Point mutations in a minibinder against 8-oxo-dGTP diphosphatase

Target, 8-oxo-dGTP diphosphatase: MKQLKVAAAIIINNGKILCVQRGLNKFDYISEKFEFPGGKIEAGELPSDTVVREIHEELEMNIAVEQDFLTVNHEYPDFKIQMHSFICSTPTRELELSEHISFKWLDVSELWDLDWAAADVPIVDKLIKELDQ

Starting minibinder, 92 residues: RFENLTPEEREELRETLEELERLFKILIGMLRSPGADPYEYRRLMRLAMQLYPYAMGDEDYIDKAYDPPLAKTEEEVEAMLAAARAALREVQ

Predicted complex (target, then binder):
């Protein structure tokens, strides 16, 4: 089974977390689901560099990586994914969507209002347990 | 290769290639139109690029379906349309 290695950014600005929604996808289990933005790790690239590059490409945002958060290993029907996630900061909430169909800036207590891709669920769970105390 | 496909697999590939032909024709029309919506172009291009690598037997088709390649030139889209048409002729 193919394994994808991806990195995701948990972008926080003034206590709100950026959540983005995928468009239609042939894999129904990620189609139109919410996720933390990011992408595939390229050969020779550090996962922390991946998130900076991908966020600039996808959202026209400049982010700073603050710390490692969680590495998720998840098996979807068609592929396995290893997702490295990072807490990141940005000076503004300004962005331009190019791939995703919508976005939301949410308080940690609101995260479960969204329909998350399965691989992102452990990240949401950890955020709520650690930040909503 | 087409000769190693079951009848069911061959029919599924034919349907995928027909959809690709339809999508690429629309995308070329949008590239030639000054007023075309760039978000609609990207949406349709991502749909096409989820199917095209699979239809062409690209070993990285799962990677490309997960994170479809961005921006294509008119020349690239015309080349993909031609490739889809050639494959469609072989699978029919």
């Amino acid at each position: 089974m193919k394994q994808l290695k991806v990195a995701a950014a948990i972008i926080i600005n003034n206590g709100k977390i950026l959540c983005v929604q995928r468009g239609l996808n042939k894999f129904d289990y990620i189609s139109e689901k919410f996720e933390f933005p990011g992408g595939k790790i390229e050969a020779g690239e550090l996962p922390s560099d991946t998130v900076v590059r991908e966020i600039h490409e996808e959202l026209e945002m400049n982010i700073a990586v603050e710390q490692d958060f969680l590495t998720v290993n998840h098996e979807y029907p068609d592929f396995k994914i290893q997702m490295h996630s990072f807490i990141c900061s940005t000076p503004t909430r300004e962005l331009e969507l190019s791939e995703h169909i919508s976005f939301k800036w949410l308080d940690v207590s609101e995260l479960w209002d969204l329909d998350w891709a399965a691989a992102d669920v452990p990240i949401v769970d950890k955020l709520i347990k650690e930040l909503d105390q | 290769r087409f000769e190693n496909l079951t009848p069911e697999e061959r029919e599924e590939l034919r349907e995928t290639l027909e959809e690709l032909e339809r999508l690429f024709k629309i995308l070329i029309g949008m590239l030639r139109s000054p007023g075309a919506d760039p978000y609609e172009y990207r949406r349709l291009m991502r749909l096409a690029m989820q199917l095209y690598p699979y239809a062409m037997g690209d070993e990285d088709y799962i990677d490309k379906a997960y994170d479809p390649p961005l921006a294509k030139t008119e020349e690239e889209v015309e080349a993909m349309l031609a490739a889809a048409r050639a494959a469609l002729r072989e699978v029919q």

The site includes a target loop from Arg22 to Phe27, a hydrophobic strand surface formed by Leu4, Val6, Phe79 and Ile81, and the stretch from Leu97 to Ile101. The target also presents basic Lys2 and Lys40 and acidic Glu32, Glu54, Glu58 and Glu99. The binder faces this site with its second and third helices and the loop that follows.

All structures and binding outcomes here are computed predictions, and none has been measured. Each mutant is made from and compared with the working design, the best sequence so far.

1. Asp67→Asn neutralizes a binder loop residue lying near the like charges of target Glu54, Glu58 and Glu99. Predicted binding is about the same, so Asp67 stays. The asparagine only grazes target Gly39 and Lys40, and any relief of repulsion seems to matter little.

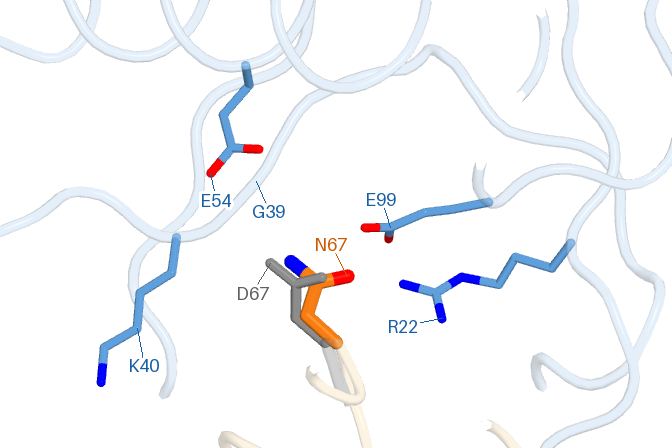
Asp67→Asn, with the old side chain gray, the new one orange, and target Arg22, Gly39, Lys40, Glu54 and Glu99 blue. Dashes in these pictures mark polar contacts in a single prediction; some don't hold up in repeat predictions, and the text doesn't count them.

2. Gln50→Glu alters a second-helix residue that rests against target Asn25 and hydrogen-bonds to the backbone of Leu24 and Lys26. The mutant is predicted to bind more weakly and is set aside. Its placement is too uncertain to read contacts, but glutamate cannot donate a hydrogen bond to a backbone carbonyl, which may explain the loss.

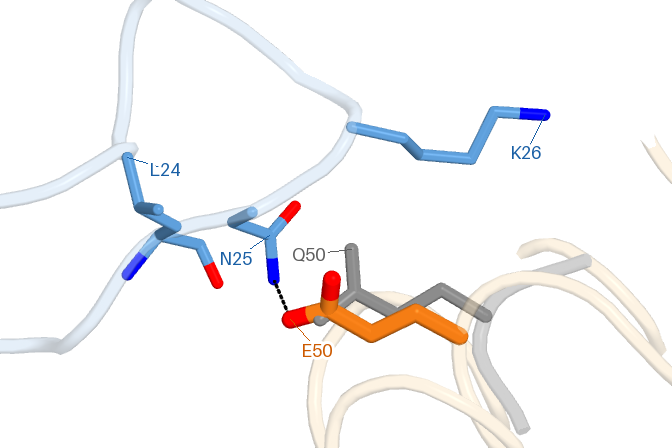
Gln50→Glu beside target Leu24, Asn25 and Lys26.

3. Arg46→Ser shortens a second-helix side chain that forms a salt bridge with target Glu99. The predicted effect is positive, and Ser46 enters the working design. Serine fits against target Gly23 and hydrogen-bonds to the Leu24 backbone. Binder Tyr39 now reaches target Ile101 and binder Arg42 reaches target Leu97 and His100, although binder Tyr66 leaves target Ile30. A small residue probably lets the helix settle against the loop.

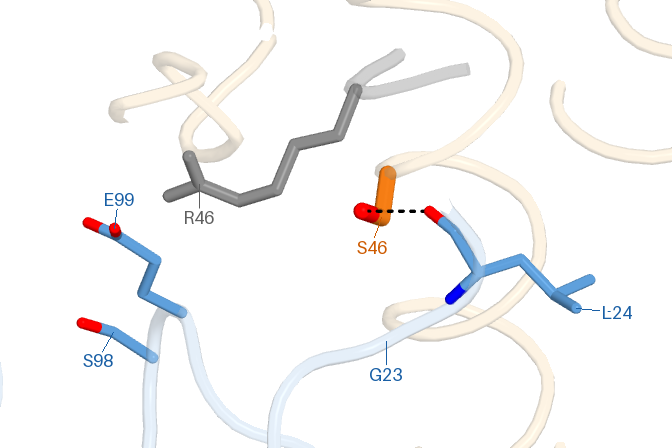
Arg46→Ser with target Gly23, Leu24, Ser98 and Glu99.

4. Tyr66→Ile replaces a third-helix residue that touches target Leu4, Val6, Arg22, Phe79 and Ile81, and whose backbone hydrogen-bonds to Arg22. This mutant is predicted to bind far worse, so tyrosine stays. No reliable bound arrangement emerges, but hydrophobicity alone appears insufficient here.

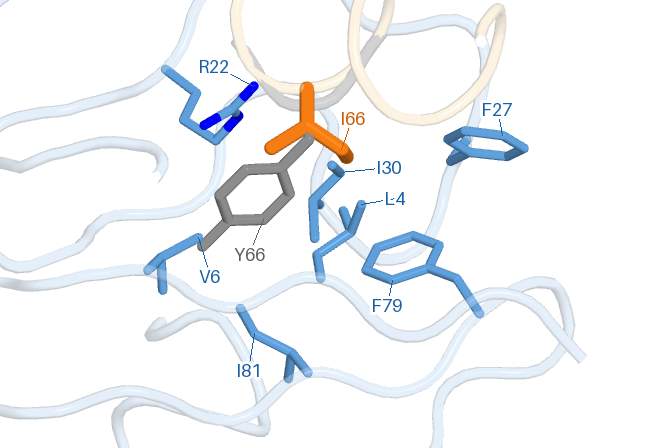
Tyr66→Ile among target Leu4, Val6, Arg22, Phe79 and Ile81.

5. Tyr66→His puts a smaller, more polar ring where tyrosine meets target Arg22 and the hydrophobic strands. The mutation is computed to be strongly unfavorable and is dropped. Again the binder cannot be placed with confidence, so the result suggests only that a ring is not enough in itself.

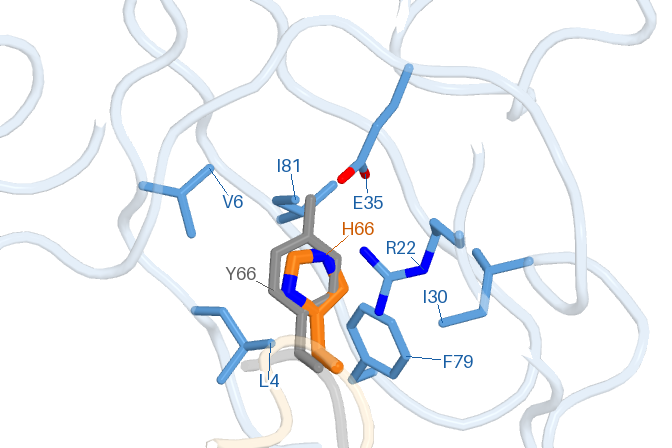
Tyr66→His among target Leu4, Val6, Arg22, Glu35, Phe79 and Ile81.

6. Pro69→Lys changes a binder loop residue that has no consistent contact with the target. The mutant is predicted to bind more tightly and becomes the working design. Lys69 forms a salt bridge with target Glu57, and another appears between binder Glu12 and target Lys26. A flexible, positive side chain plausibly suits the acidic surface near this loop.

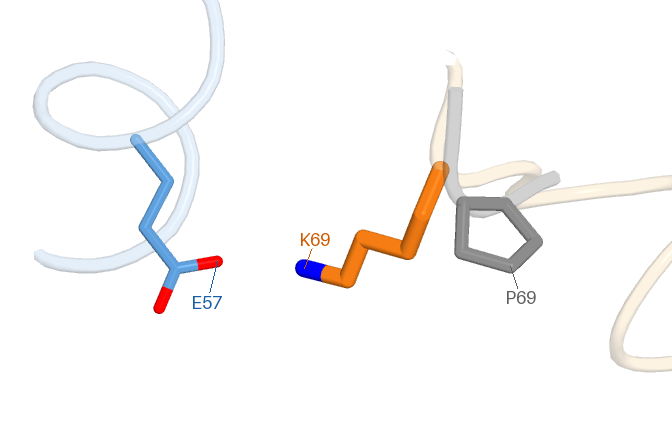
Pro69→Lys with target Glu57.

7. Asp63→Glu lengthens a third-helix acid that pairs with target Lys2 and Lys40. The predicted effect is neutral, and Asp63 is kept. Glutamate preserves both salt bridges and adds packing against target Lys2 and Leu4, suggesting that either length delivers the charge adequately.

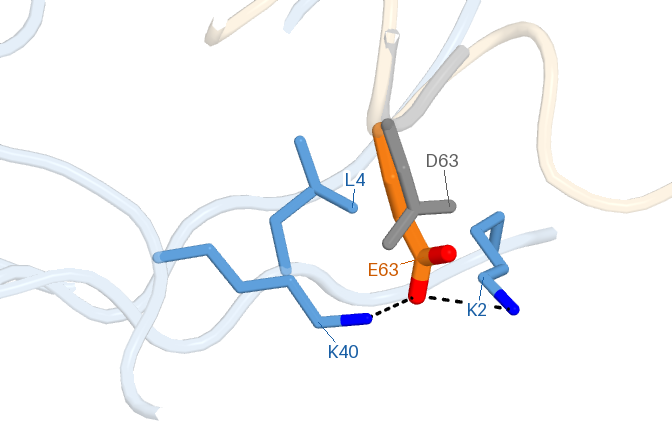
Asp63→Glu beside target Lys2, Leu4 and Lys40.

8. Leu51→Glu puts an acid in the second helix where leucine lies against target Lys26. The mutant is predicted to bind worse and is not kept. Glu51 forms a salt bridge with that lysine, but binder Glu12 loses its own, and packing on target Leu97 and Ile101 lapses. Despite gains elsewhere, an exposed ion pair may be a poor trade for nonpolar contact with the lysine.

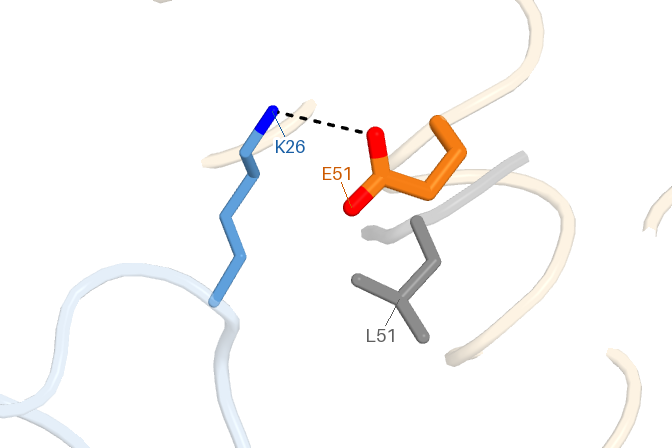
Leu51→Glu next to target Lys26.

9. Arg43→Lys keeps the charge of a second-helix residue that leans on target Leu24 and pairs with Glu32. The predicted effect is strongly negative, so arginine remains. Lysine makes neither contact and merely brushes target Ile101, while binder Ser46 and Leu47 lose contacts with target Gly23 and Leu24, respectively. Arginine's reach and flat guanidinium group probably help seat the helix.

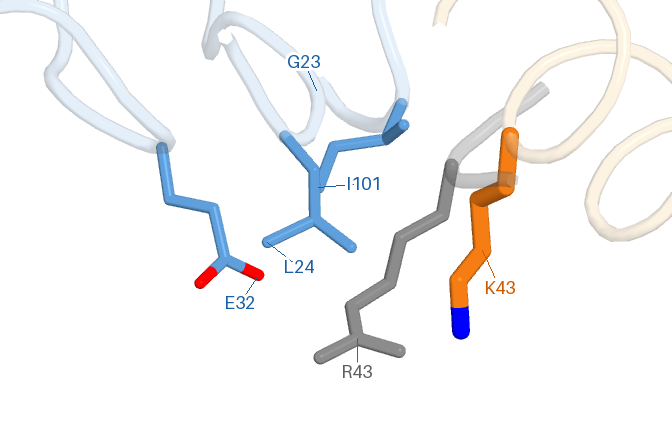
Arg43→Lys with target Gly23, Leu24, Glu32 and Ile101.

10. Asp63→Lys reverses the binder charge that pairs with target Lys2 and Lys40. Predicted to bind far more weakly, this mutant is discarded. The new lysine still touches target Lys40, but both salt bridges are gone. Since glutamate is tolerated, the likely cause is attraction turning into repulsion.

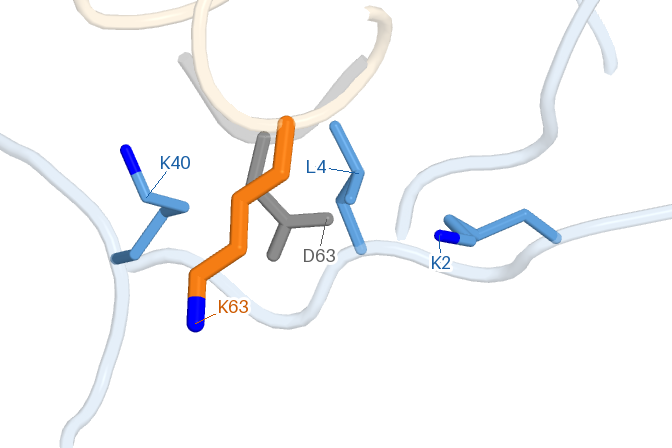
Asp63→Lys beside target Lys2, Leu4 and Lys40.

11. Ser46→Phe places a large ring where serine meets target Gly23 and bonds to the Leu24 backbone. The change is computed to be highly unfavorable, and serine stays. Phenylalanine touches both residues but loses the hydrogen bond, and packing on target Leu97 and Ile101 disappears. Like arginine, it may be too bulky to let the helix sit close.

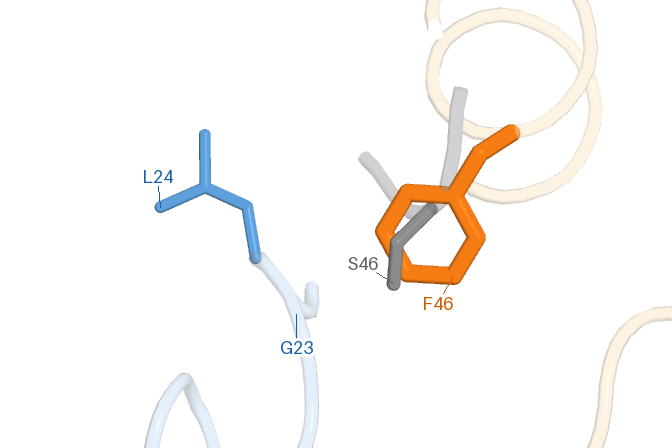
Ser46→Phe against target Gly23 and Leu24.

12. Tyr39→Trp enlarges a second-helix ring that rests on target Ile101. The predicted effect is negative, leaving the working design unchanged. Tryptophan lies against target Leu97 instead, and binder Arg42 loses its hold on that leucine and on the target His100 backbone. The larger ring seems to displace its neighbor.

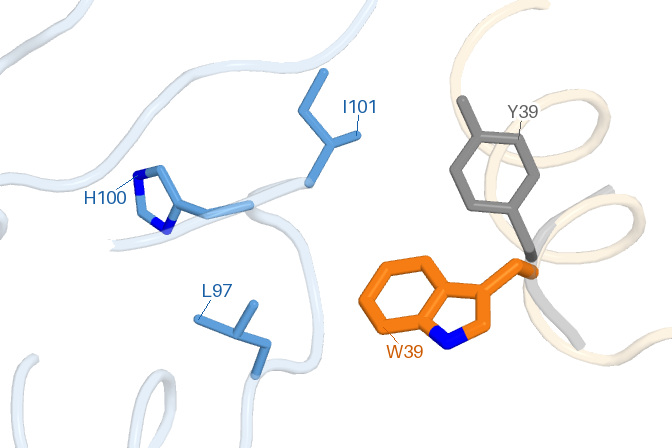
Tyr39→Trp near target Leu97, His100 and Ile101, with the old binder overlaid on the new pose.

13. Arg43→His substitutes a short, mostly neutral ring for the arginine that engages target Leu24 and Glu32. The mutant is predicted to bind much worse and is dropped. Histidine scarcely reaches target Leu24 and makes no salt bridge, presumably because it cannot span the two partners.

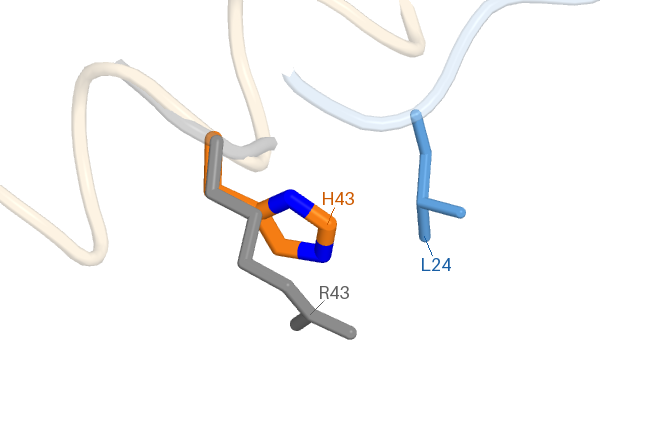
Arg43→His near target Leu24, with the old binder overlaid on the new pose.

14. Arg43→Asp reverses the charge at the same contact with target Leu24 and Glu32. This is computed to be unfavorable, so Arg43 is retained. Aspartate loses both contacts and only skims target Ile101. The contacts do not explain why it costs less than lysine or histidine, but all three results point to arginine's shape mattering beyond its charge.

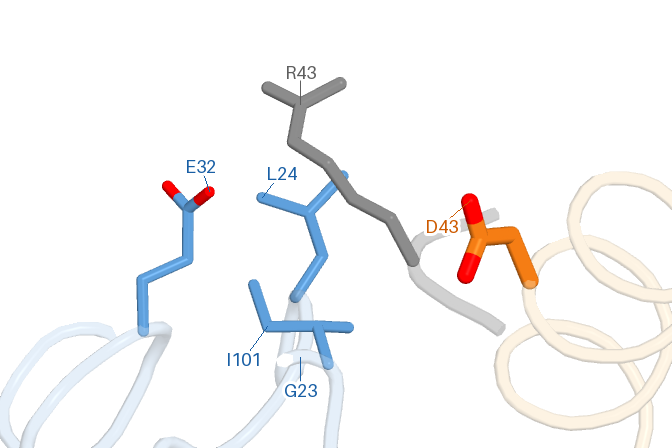
Arg43→Asp with target Gly23, Leu24, Glu32 and Ile101.

15. Arg42→Lys changes a second-helix residue that lies along target Leu97 and Ser98 and hydrogen-bonds to the His100 backbone. The mutant is predicted to bind more weakly and is set aside. Lysine exchanges these contacts for packing against target Ile101. Its single amino group probably cannot reproduce the guanidinium's bonding geometry.

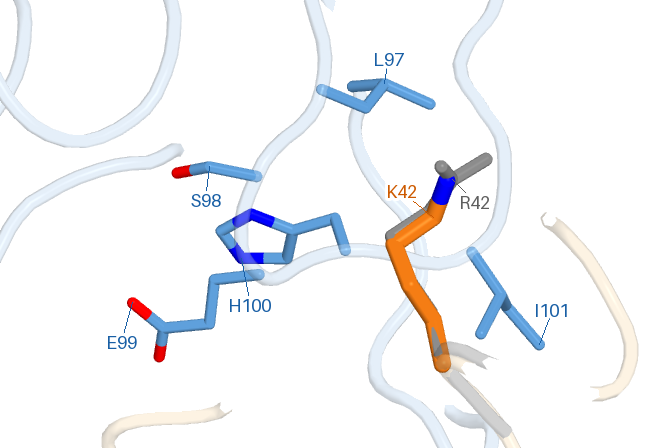
Arg42→Lys along target Leu97 through Ile101.

16. Gln50→Ser shortens a residue that, in the working design, touches target Asn25 and bonds to the Lys26 backbone. The mutant is predicted to bind far more tightly, and Ser50 is carried forward. Serine keeps both contacts and also packs against target Lys26, while binder Arg43 gains a backbone-to-backbone hydrogen bond with target Leu24. A shorter hydrogen-bond donor likely draws helix and loop together.

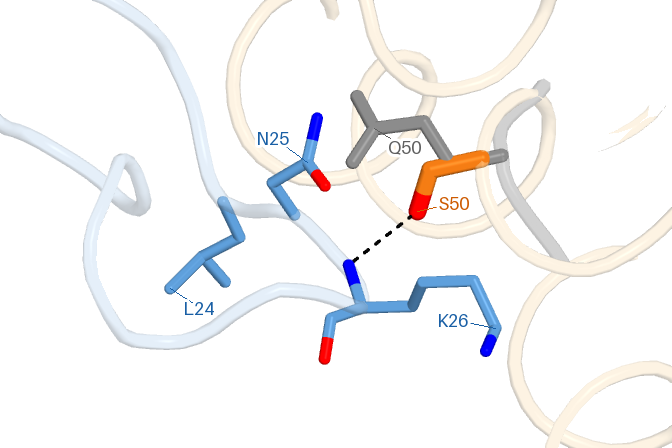
Gln50→Ser beside target Leu24, Asn25 and Lys26.

17. Tyr66→Asp puts a small acid in place of the ring contacting target Leu4, Val6, Arg22, Phe79 and Ile81. Predicted binding hardly changes, and Tyr66 stays. Aspartate retains the contact with target Leu4 and the backbone hydrogen bond to Arg22, and adds a salt bridge to that arginine. This ion pair, unavailable to isoleucine or histidine, may offset the lost packing, although those mutants were made on an earlier working design.

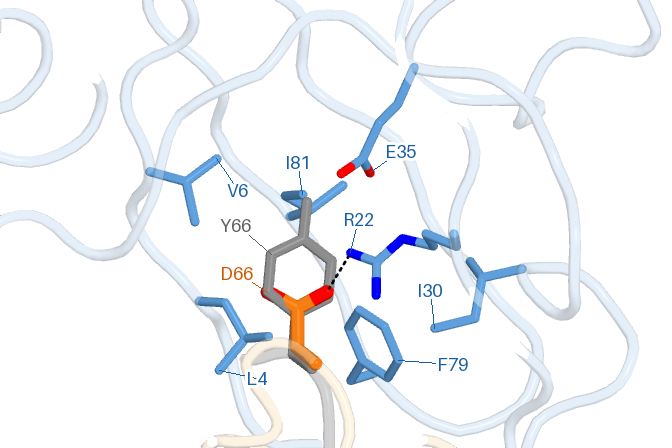
Tyr66→Asp among target Leu4, Val6, Arg22, Glu35, Phe79 and Ile81.

18. Asp67→Asn is repeated on the current working design, where the aspartate still lies near target Glu54, Glu58 and Glu99. The predicted effect is again neutral, and the mutation is not adopted. Asparagine lightly touches target Gly38 through Lys40, Glu54 and Glu58, while binder Lys69 gains salt bridges with target Glu54 and Glu57. Why these bring no benefit is unclear from the contacts.

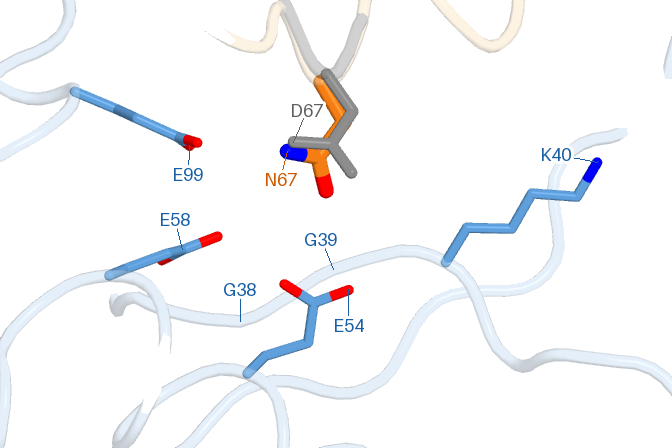
Asp67→Asn with target Gly38, Gly39, Lys40, Glu54, Glu58 and Glu99.

The best design overall combines Arg46→Ser, Gln50→Ser and Pro69→Lys. It is predicted to bind far better than the start, and its interface is modelled with confidence.

Final sequence: RFENLTPEEREELRETLEELERLFKILIGMLRSPGADPYEYRRLMSLAMSLYPYAMGDEDYIDKAYDPKLAKTEEEVEAMLAAARAALREVQ

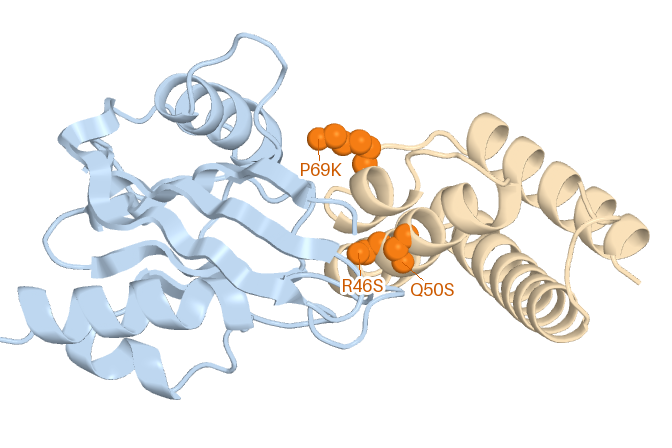
The final complex, with the target pale blue, the binder pale orange, and side chains that differ from the start as orange spheres.

Against this target, the predictions favor a binder helix lying close along the target loop from Gly23 to Lys26. Small hydrogen-bonding side chains suit binder positions 46 and 50, where serine outperforms every larger residue tried. Around them, the predictions prefer binder Arg43 for target Leu24 and Glu32, binder Arg42 for target Leu97, Ser98 and His100, binder Tyr39 for target Ile101, and binder Leu51 for target Lys26.

Further along the binder, they favor an acid of either length at position 63, facing target Lys2 and Lys40. Position 66 accepts tyrosine, which covers the hydrophobic strands, or aspartate, which pairs with target Arg22. Lysine is preferred to proline at 69, although its acidic partner varies and is target Glu99 in the final design. Aspartate and asparagine do equally well at 67.

The changes predicted to weaken binding, and so to avoid, are bulk at binder position 46, glutamate at 50 or 51, a positive charge at 63, isoleucine or histidine at 66, tryptophan at 39, and replacement of Arg42 or Arg43, even by lysine.